Scientist: This site sets exposed aromatic rings beside a cluster of arginines, so a binder faces both a greasy surface and a positively charged one. The target is a reverse transcriptase domain-containing protein from Tetrapoda.

Its sequence is: MLHMPSLDITTSTESPNEAASTGRRKAREFNFEKWNARITDLRKQVEELFEIKYAQAIKAKGPVSVPYPLFQSHVEDLYVEGLPEGIPFRRPSTYGIPRLERILLAKERIRFVIKK

The starting design, a 70-residue minibinder, is: PMEVLKNMEKQAEDLEKADADALEDIESLMKDFSKMKNMYVFSEKEQKMAKKVEKKMKRAYRKLERKRNS

Here is the predicted structure of the unmutated complex.
């Protein structure tokens, strides 16, 4: 026999399906919302950090969008210092939560370097 | 939940284009997706999106693993 029929547990009271479904849905929505809020907030903070540090390096008046493709193609002239060990410079949307958190902990060390 | 799935889809798409050093990030994303999939009962529309996201995560993982091994 490749399987056994399971014995049904017949303990049932009022309307467990309706109450249980409502409770599970509410709890699951909270967990999804908490995760999404956390990663969205972390990404936003790192994006803002990079924009501020880049703007400082080019001496702009305010935050400026980081030209990530240029940092991929001109690595000798455009790079970032101060990132935690083992974390490559990439668009923040590609980092997991652990890397996002480590970057923020090191924010005072992060500098964009632009050479001629 | 659809917002979350779209967020995960975008991250998987971006990771597919990254270098092998993104394996840690795609593995982290796949673990989070699995936890959430196990904790939530998806509607029919959400199930279709979840399957799409999972397929993209697996594709990104294979590409990044191949880059590491080449």
């Amino acid at each position: 026999m490749l399987h056994m029929p399971s014995l049904d547990i017949t303990t049932s009271t009022e309307s467990p399906n309706e109450a249980a479904s409502t409770g599970r849905r509410k709890a699951r929505e909270f967990n999804f919302e908490k995760w999404n809020a956390r990663i969205t907030d972390l990404r936003k903070q790192v994006e803002e950090l990079f924009e501020i540090k880049y703007a400082q390096a080019i001496k702009a008046k305010g935050p400026v969008s980081v030209p990530y493709p240029l940092f991929q193609s001109h690595v000798e002239d455009l790079y970032v210092e101060g990132l935690p060990e083992g974390i490559p410079f990439r668009r923040p949307s590609t980092y997991g939560i652990p890397r996002l958190e480590r970057i923020l902990l090191a924010k005072e060390r992060i500098r964009f370097v632009i050479k001629k | 939940p659809m917002e979350v799935l779209k967020n995960m889809e975008k991250q998987a798409e971006d990771l597919e284009k990254a270098d092998a050093d993104a394996l840690e990030d795609i593995e982290s994303l796949m673990k989070d997706f699995s936890k959430m999939k196990n904790m939530y009962v998806f509607s029919e529309k959400e199930q279709k999106m979840a399957k799409k996201v999972e397929k993209k995560m697996k594709r990104a993982y294979r590409k990044l693993e191949r880059k590491r091994n080449s």

How do they meet?

Colleague: Every structure and binding effect here is computed, not measured. The binder's helix 1 runs from target F32, W35 and N36 toward target T94 and Y95. Helix 2 presents D21, E24 and D25 to the patch around target R90 and R99, then returns to the target's F32 and W35, with the following loop also covering F32.

Scientist: What happens with D25Y, in helix 2?

Colleague: It is predicted to bind worse than the start. Binder D25 forms salt bridges with target R90 and R99 and a hydrogen bond to the backbone of target G96. A bulky, neutral tyrosine presumably suits that charged spot poorly, though the variant cannot be placed reliably.

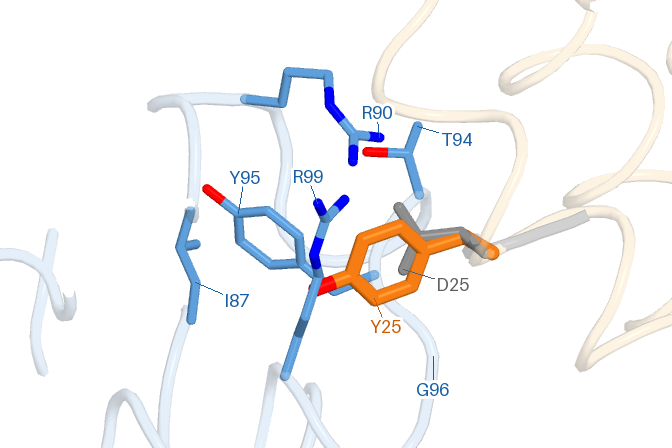
D25Y laid onto the earlier pose near target R90, G96 and R99, with the old side chain gray, the new one orange and target residues blue. These views use one predicted model apiece and draw its polar contacts as dashes; the description keeps to bonds found in a majority of the models.

Scientist: And next door, E24D?

Colleague: That scores below the start. Binder E24 lies against target R99 and pairs with its charge. Aspartate is one carbon shorter, so reach may matter, but the new pose is too uncertain to tell.

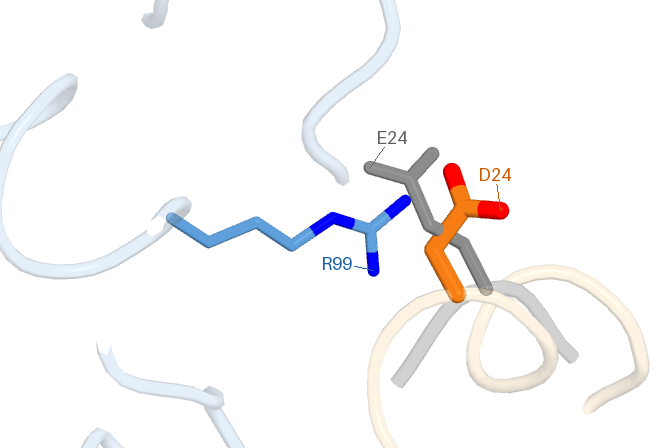
E24D beside target R99.

Scientist: How about Y40F, in the loop after helix 2?

Colleague: Predicted binding is weaker, so the start remains the current lead. Binder Y40 rests against target R28 and F32. The change removes only a hydroxyl, and without a dependable model of the variant, that group's role is unclear.

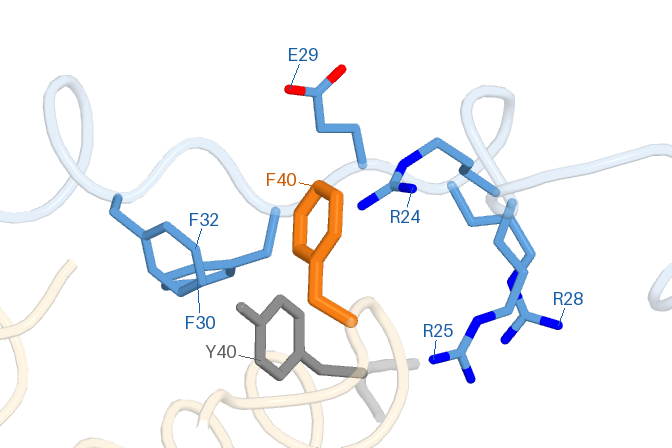
Y40F with target R28 and F32.

Scientist: What does V4T do in helix 1?

Colleague: It is predicted to boost binding and is carried forward. Threonine touches target F32, W35 and N36, just as valine does. Elsewhere, binder L29 gains contact with target W35, while binder D21 loses its salt bridge to target R90. Threonine keeps valine's branched shape and adds a hydroxyl, which may suit a spot where rings meet polar groups.

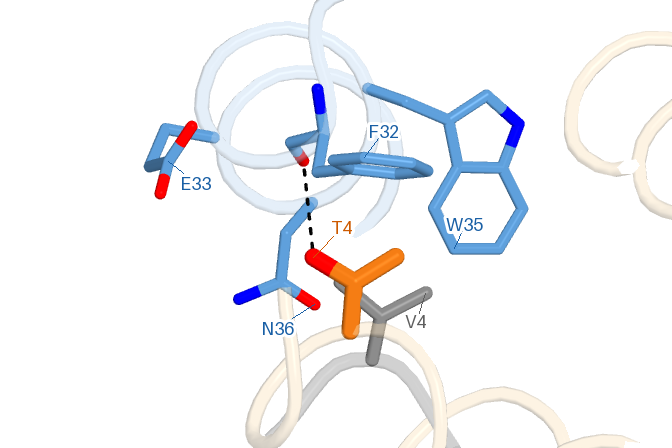
V4T among target F32, W35 and N36.

Scientist: And D14E, further along that helix?

Colleague: The calculation favors it, making it the current lead. Binder D14 has no steady partner on the target, whereas E14 hydrogen-bonds to target S93, probably thanks to its extra length. The salt bridge from binder D21 to target R90 also returns.

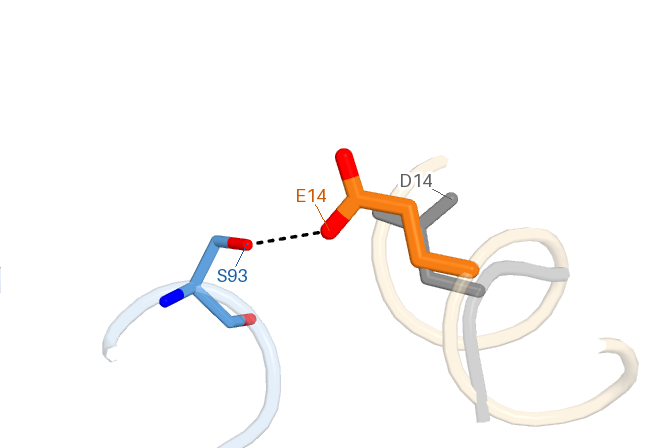
D14E beside target S93.

Scientist: What about M39S, at the end of helix 2?

Colleague: It is predicted to bind better, and it is kept. Methionine leans on target R28; serine instead sits against target F30 and hydrogen-bonds to its backbone. Binder K35 and M36 also reach that phenylalanine, although M36 leaves target W35. A smaller side chain may let this end of the helix settle against the target's loop.

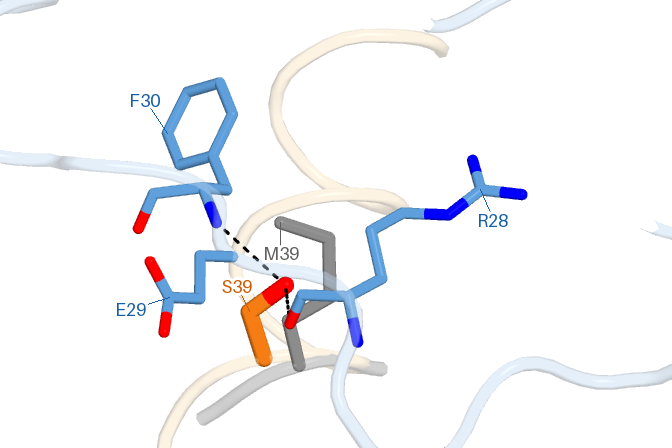
M39S near target R28 and F30, with the old binder laid onto the new pose.

Scientist: How does P1Y fare, at the binder's N terminus?

Colleague: It scores far below the current lead. Proline touches target F32, and tyrosine touches both that residue and target E33. However, binder T4 loses a hydrogen bond that it makes to the backbone of target F32 in the current lead. The large ring may disturb that nearby fit.

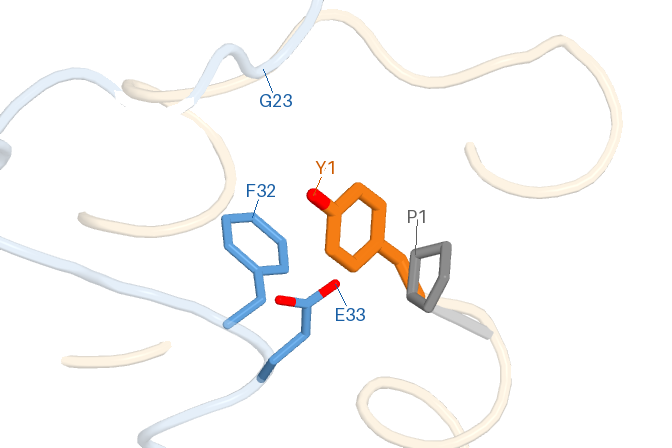
P1Y near target F32 and E33, with the old binder superposed on the new pose.

Scientist: And L29A, in the middle of helix 2?

Colleague: That is predicted to diminish binding greatly. Leucine presses against target W35, while alanine makes no lasting contact with the target. A lone methyl group is probably too short to cover the tryptophan's broad ring.

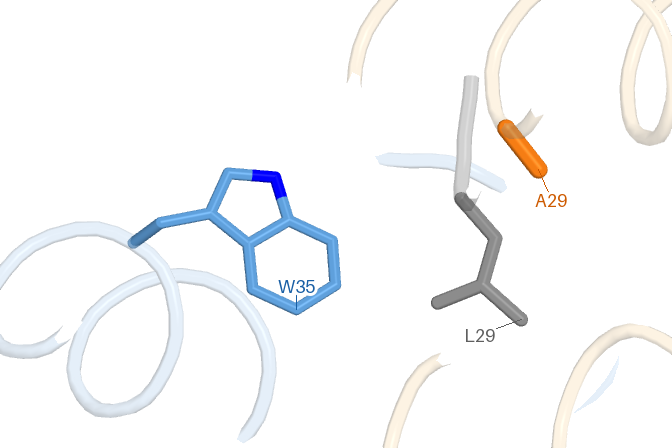
L29A beside target W35.

Scientist: What if Y40F is made in the current lead?

Colleague: It is disfavored here too. Phenylalanine keeps the contact with target F32 and adds target R25. Distant contacts shift: binder D19 gains a salt bridge to target R90, for instance, while binder T4, N7 and E14 lose hydrogen bonds to target F32, R43 and S93, respectively. The local contacts don't explain the preference for tyrosine.

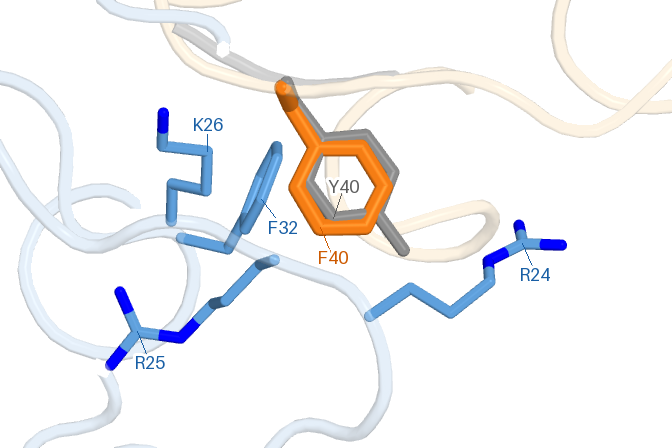
Y40F near target R25 and F32, with the old binder laid onto the new pose.

Scientist: Back in helix 1, what comes of E14L?

Colleague: Predicted binding is essentially unchanged, and glutamate stays. Leucine gives up the hydrogen bond to target S93 and only grazes that serine and target T94. This suggests that the bond is dispensable, and may not be the whole reason D14E is favored.

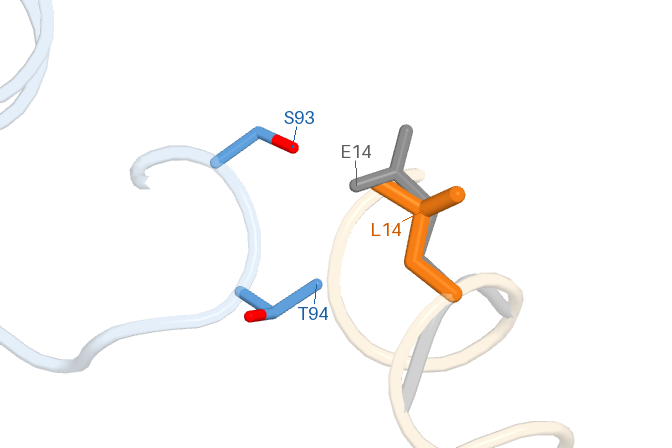
E14L near target S93 and T94, with the old binder superposed on the new pose.

Scientist: And S39E, in helix 2?

Colleague: The variant is predicted to bind worse. Glutamate preserves serine's hydrogen bond to the backbone of target F30, but brings a negative charge close to target E29. Repulsion is a likely cost, and binder T4 also loses its packing against target N36.

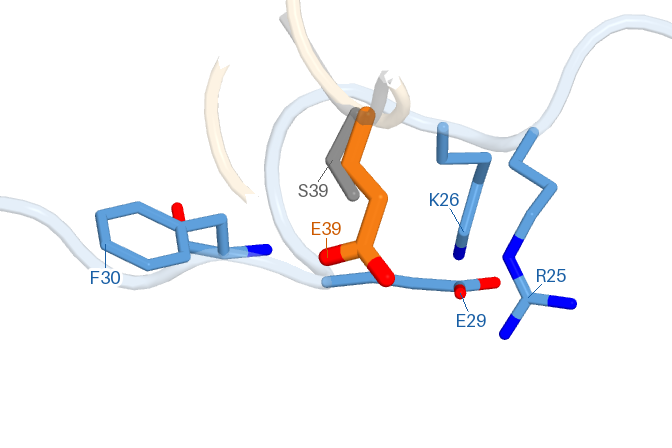
S39E near target E29 and F30, with the old binder laid onto the new pose.

Scientist: What does Q11F do, in the middle of helix 1?

Colleague: Predicted binding is much stronger, and this becomes the current lead. Glutamine hydrogen-bonds to target R43 and the backbone of target Y95. Phenylalanine trades those bonds for packing against target I39, T94, Y95 and G96. Binder M36 also regains target W35, and binder F42 meets target F32. Burying a flat ring here plausibly gains more than hydrogen bonds that must compete with water.

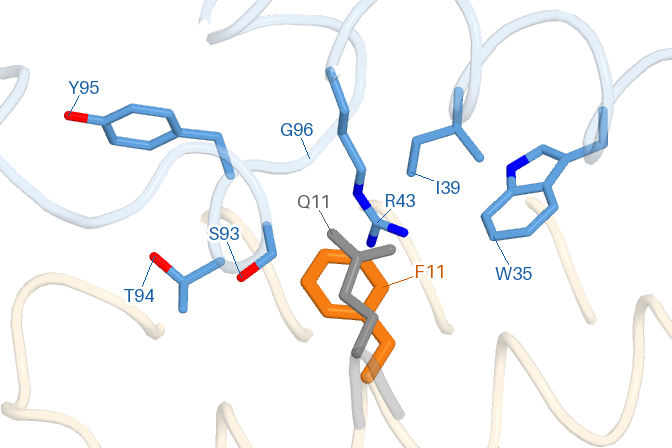
Q11F among target I39, R43, T94, Y95 and G96.

Scientist: And F11S at that same position?

Colleague: It scores below the current lead. Serine restores a hydrogen bond to target R43 but gives up the ring's packing, and the contacts just gained by binder M36 and F42 disappear. A small polar group apparently cannot replace that coverage.

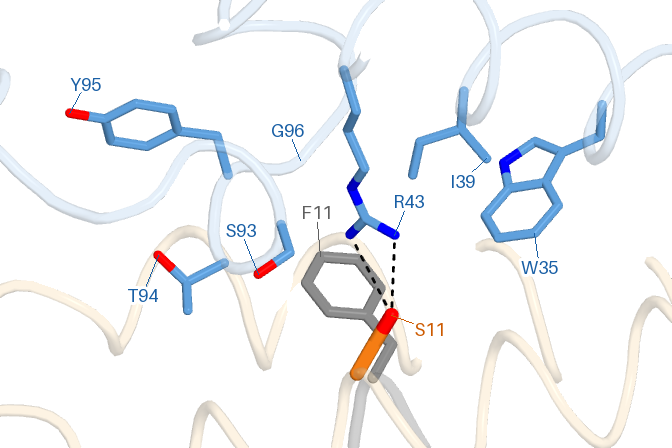
F11S with target I39, R43 and Y95.

Scientist: What about two changes in helix 2 together, D25I+S39E?

Colleague: The calculation strongly disfavors the pair. No trustworthy pose emerges, but isoleucine cannot make the salt bridges from binder D25 to target R90 and R99. Binder S39, for its part, only brushes target R24 in the current lead. Since D25Y and S39E are each disfavored in earlier variants, both positions could contribute.

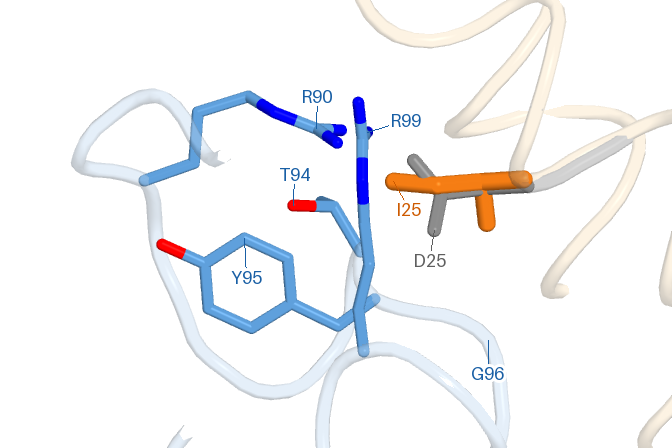
D25I near target R90, G96 and R99, with the variant laid onto the earlier pose.

Scientist: How does F11L compare, in helix 1?

Colleague: It is predicted to bind far worse than the current lead. Of the ring's partners, leucine retains only target T94, and binder E14 loses its hydrogen bond to target S93. Being hydrophobic seems insufficient: leucine offers neither phenylalanine's flat face nor the bond that glutamine and serine make to target R43.

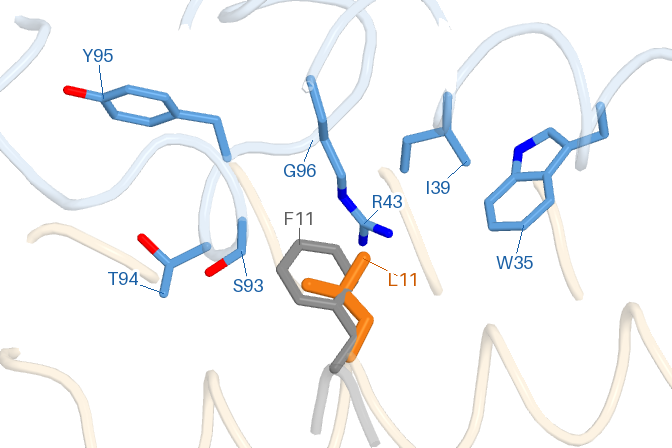
F11L with target I39, R43, T94 and Y95.

Scientist: And T4H, near the start of that helix?

Colleague: Predicted binding is much weaker. Histidine hydrogen-bonds to target N36 and touches target F32 and E33, but lacks threonine's contact with target W35 and its bond to the backbone of target F32. Both valine and threonine reach the tryptophan, so a compact, branched shape probably fits better.

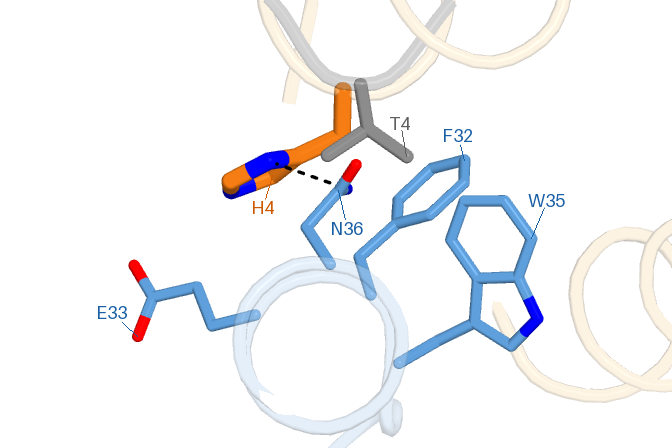
T4H among target F32, E33, W35 and N36.

Scientist: What about A18M+M36I, in the loop between the helices and in helix 2?

Colleague: Together they are predicted to boost binding, and both are kept. Binder A18 hardly reaches target R90, whereas methionine lies against target R90 and T94. Binder I36 retains the old methionine's contacts with target N31, F32 and W35, but not F30. Meanwhile, binder F11 loses target I39, binder E14 its bond to target S93, and binder L15 its contact with target T94. The new loop packing may outweigh those losses, but neither change can be credited alone.

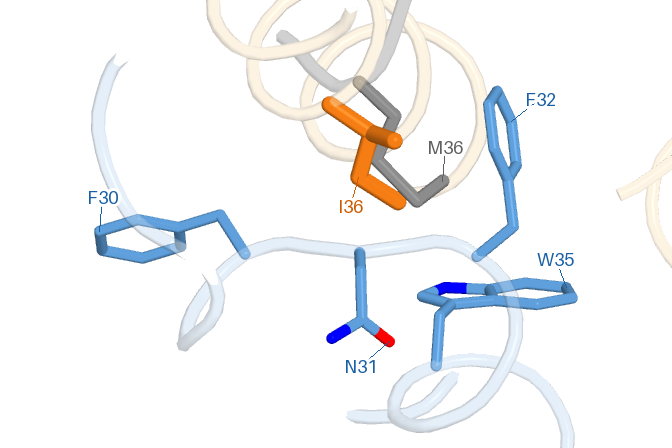
M36I among target F30, N31, F32 and W35.

Scientist: Where does that leave the design?

Colleague: The overall best is V4T+Q11F+D14E+A18M+M36I+M39S. It is predicted to bind far better than the start, with a confidently modelled interface.

Its sequence is: PMETLKNMEKFAEELEKMDADALEDIESLMKDFSKIKNSYVFSEKEQKMAKKVEKKMKRAYRKLERKRNS

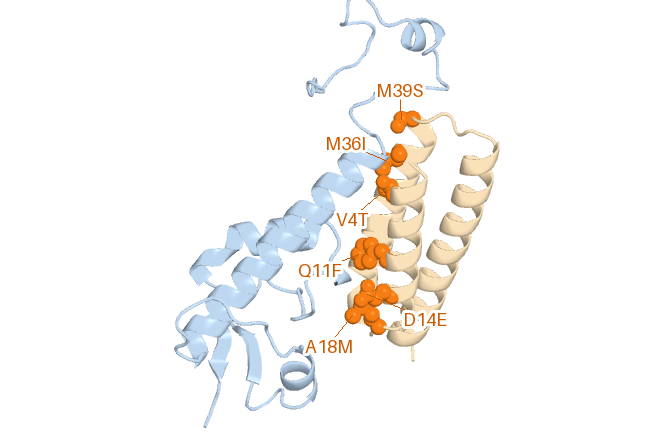
The whole final complex, with the target pale blue, the binder pale orange and side chains that differ from the start as orange spheres.

Scientist: So what does this target want from a binder?

Colleague: The predictions favor phenylalanine at binder position 11, lying against target T94, Y95 and G96. Around target F32 and W35, they favor a compact threonine at binder position 4, leucine's reach at 29 and tyrosine at 40. Facing the patch at target R90 and R99, they favor keeping the binder's acids, glutamate at 24 and aspartate at 25, with binder D21 also pairing there.

Binder M18 and I36 are favored as a pair. Serine is preferred at binder position 39, although it has no steady target contact in the final model, and position 14 accepts glutamate or leucine about equally.

The calculations argue against a bulky ring at binder position 1 or 4, leucine or serine at 11, shortening 24 or 29, removing the charge at 25 or the hydroxyl at 40, and placing an acid at 39 near target E29.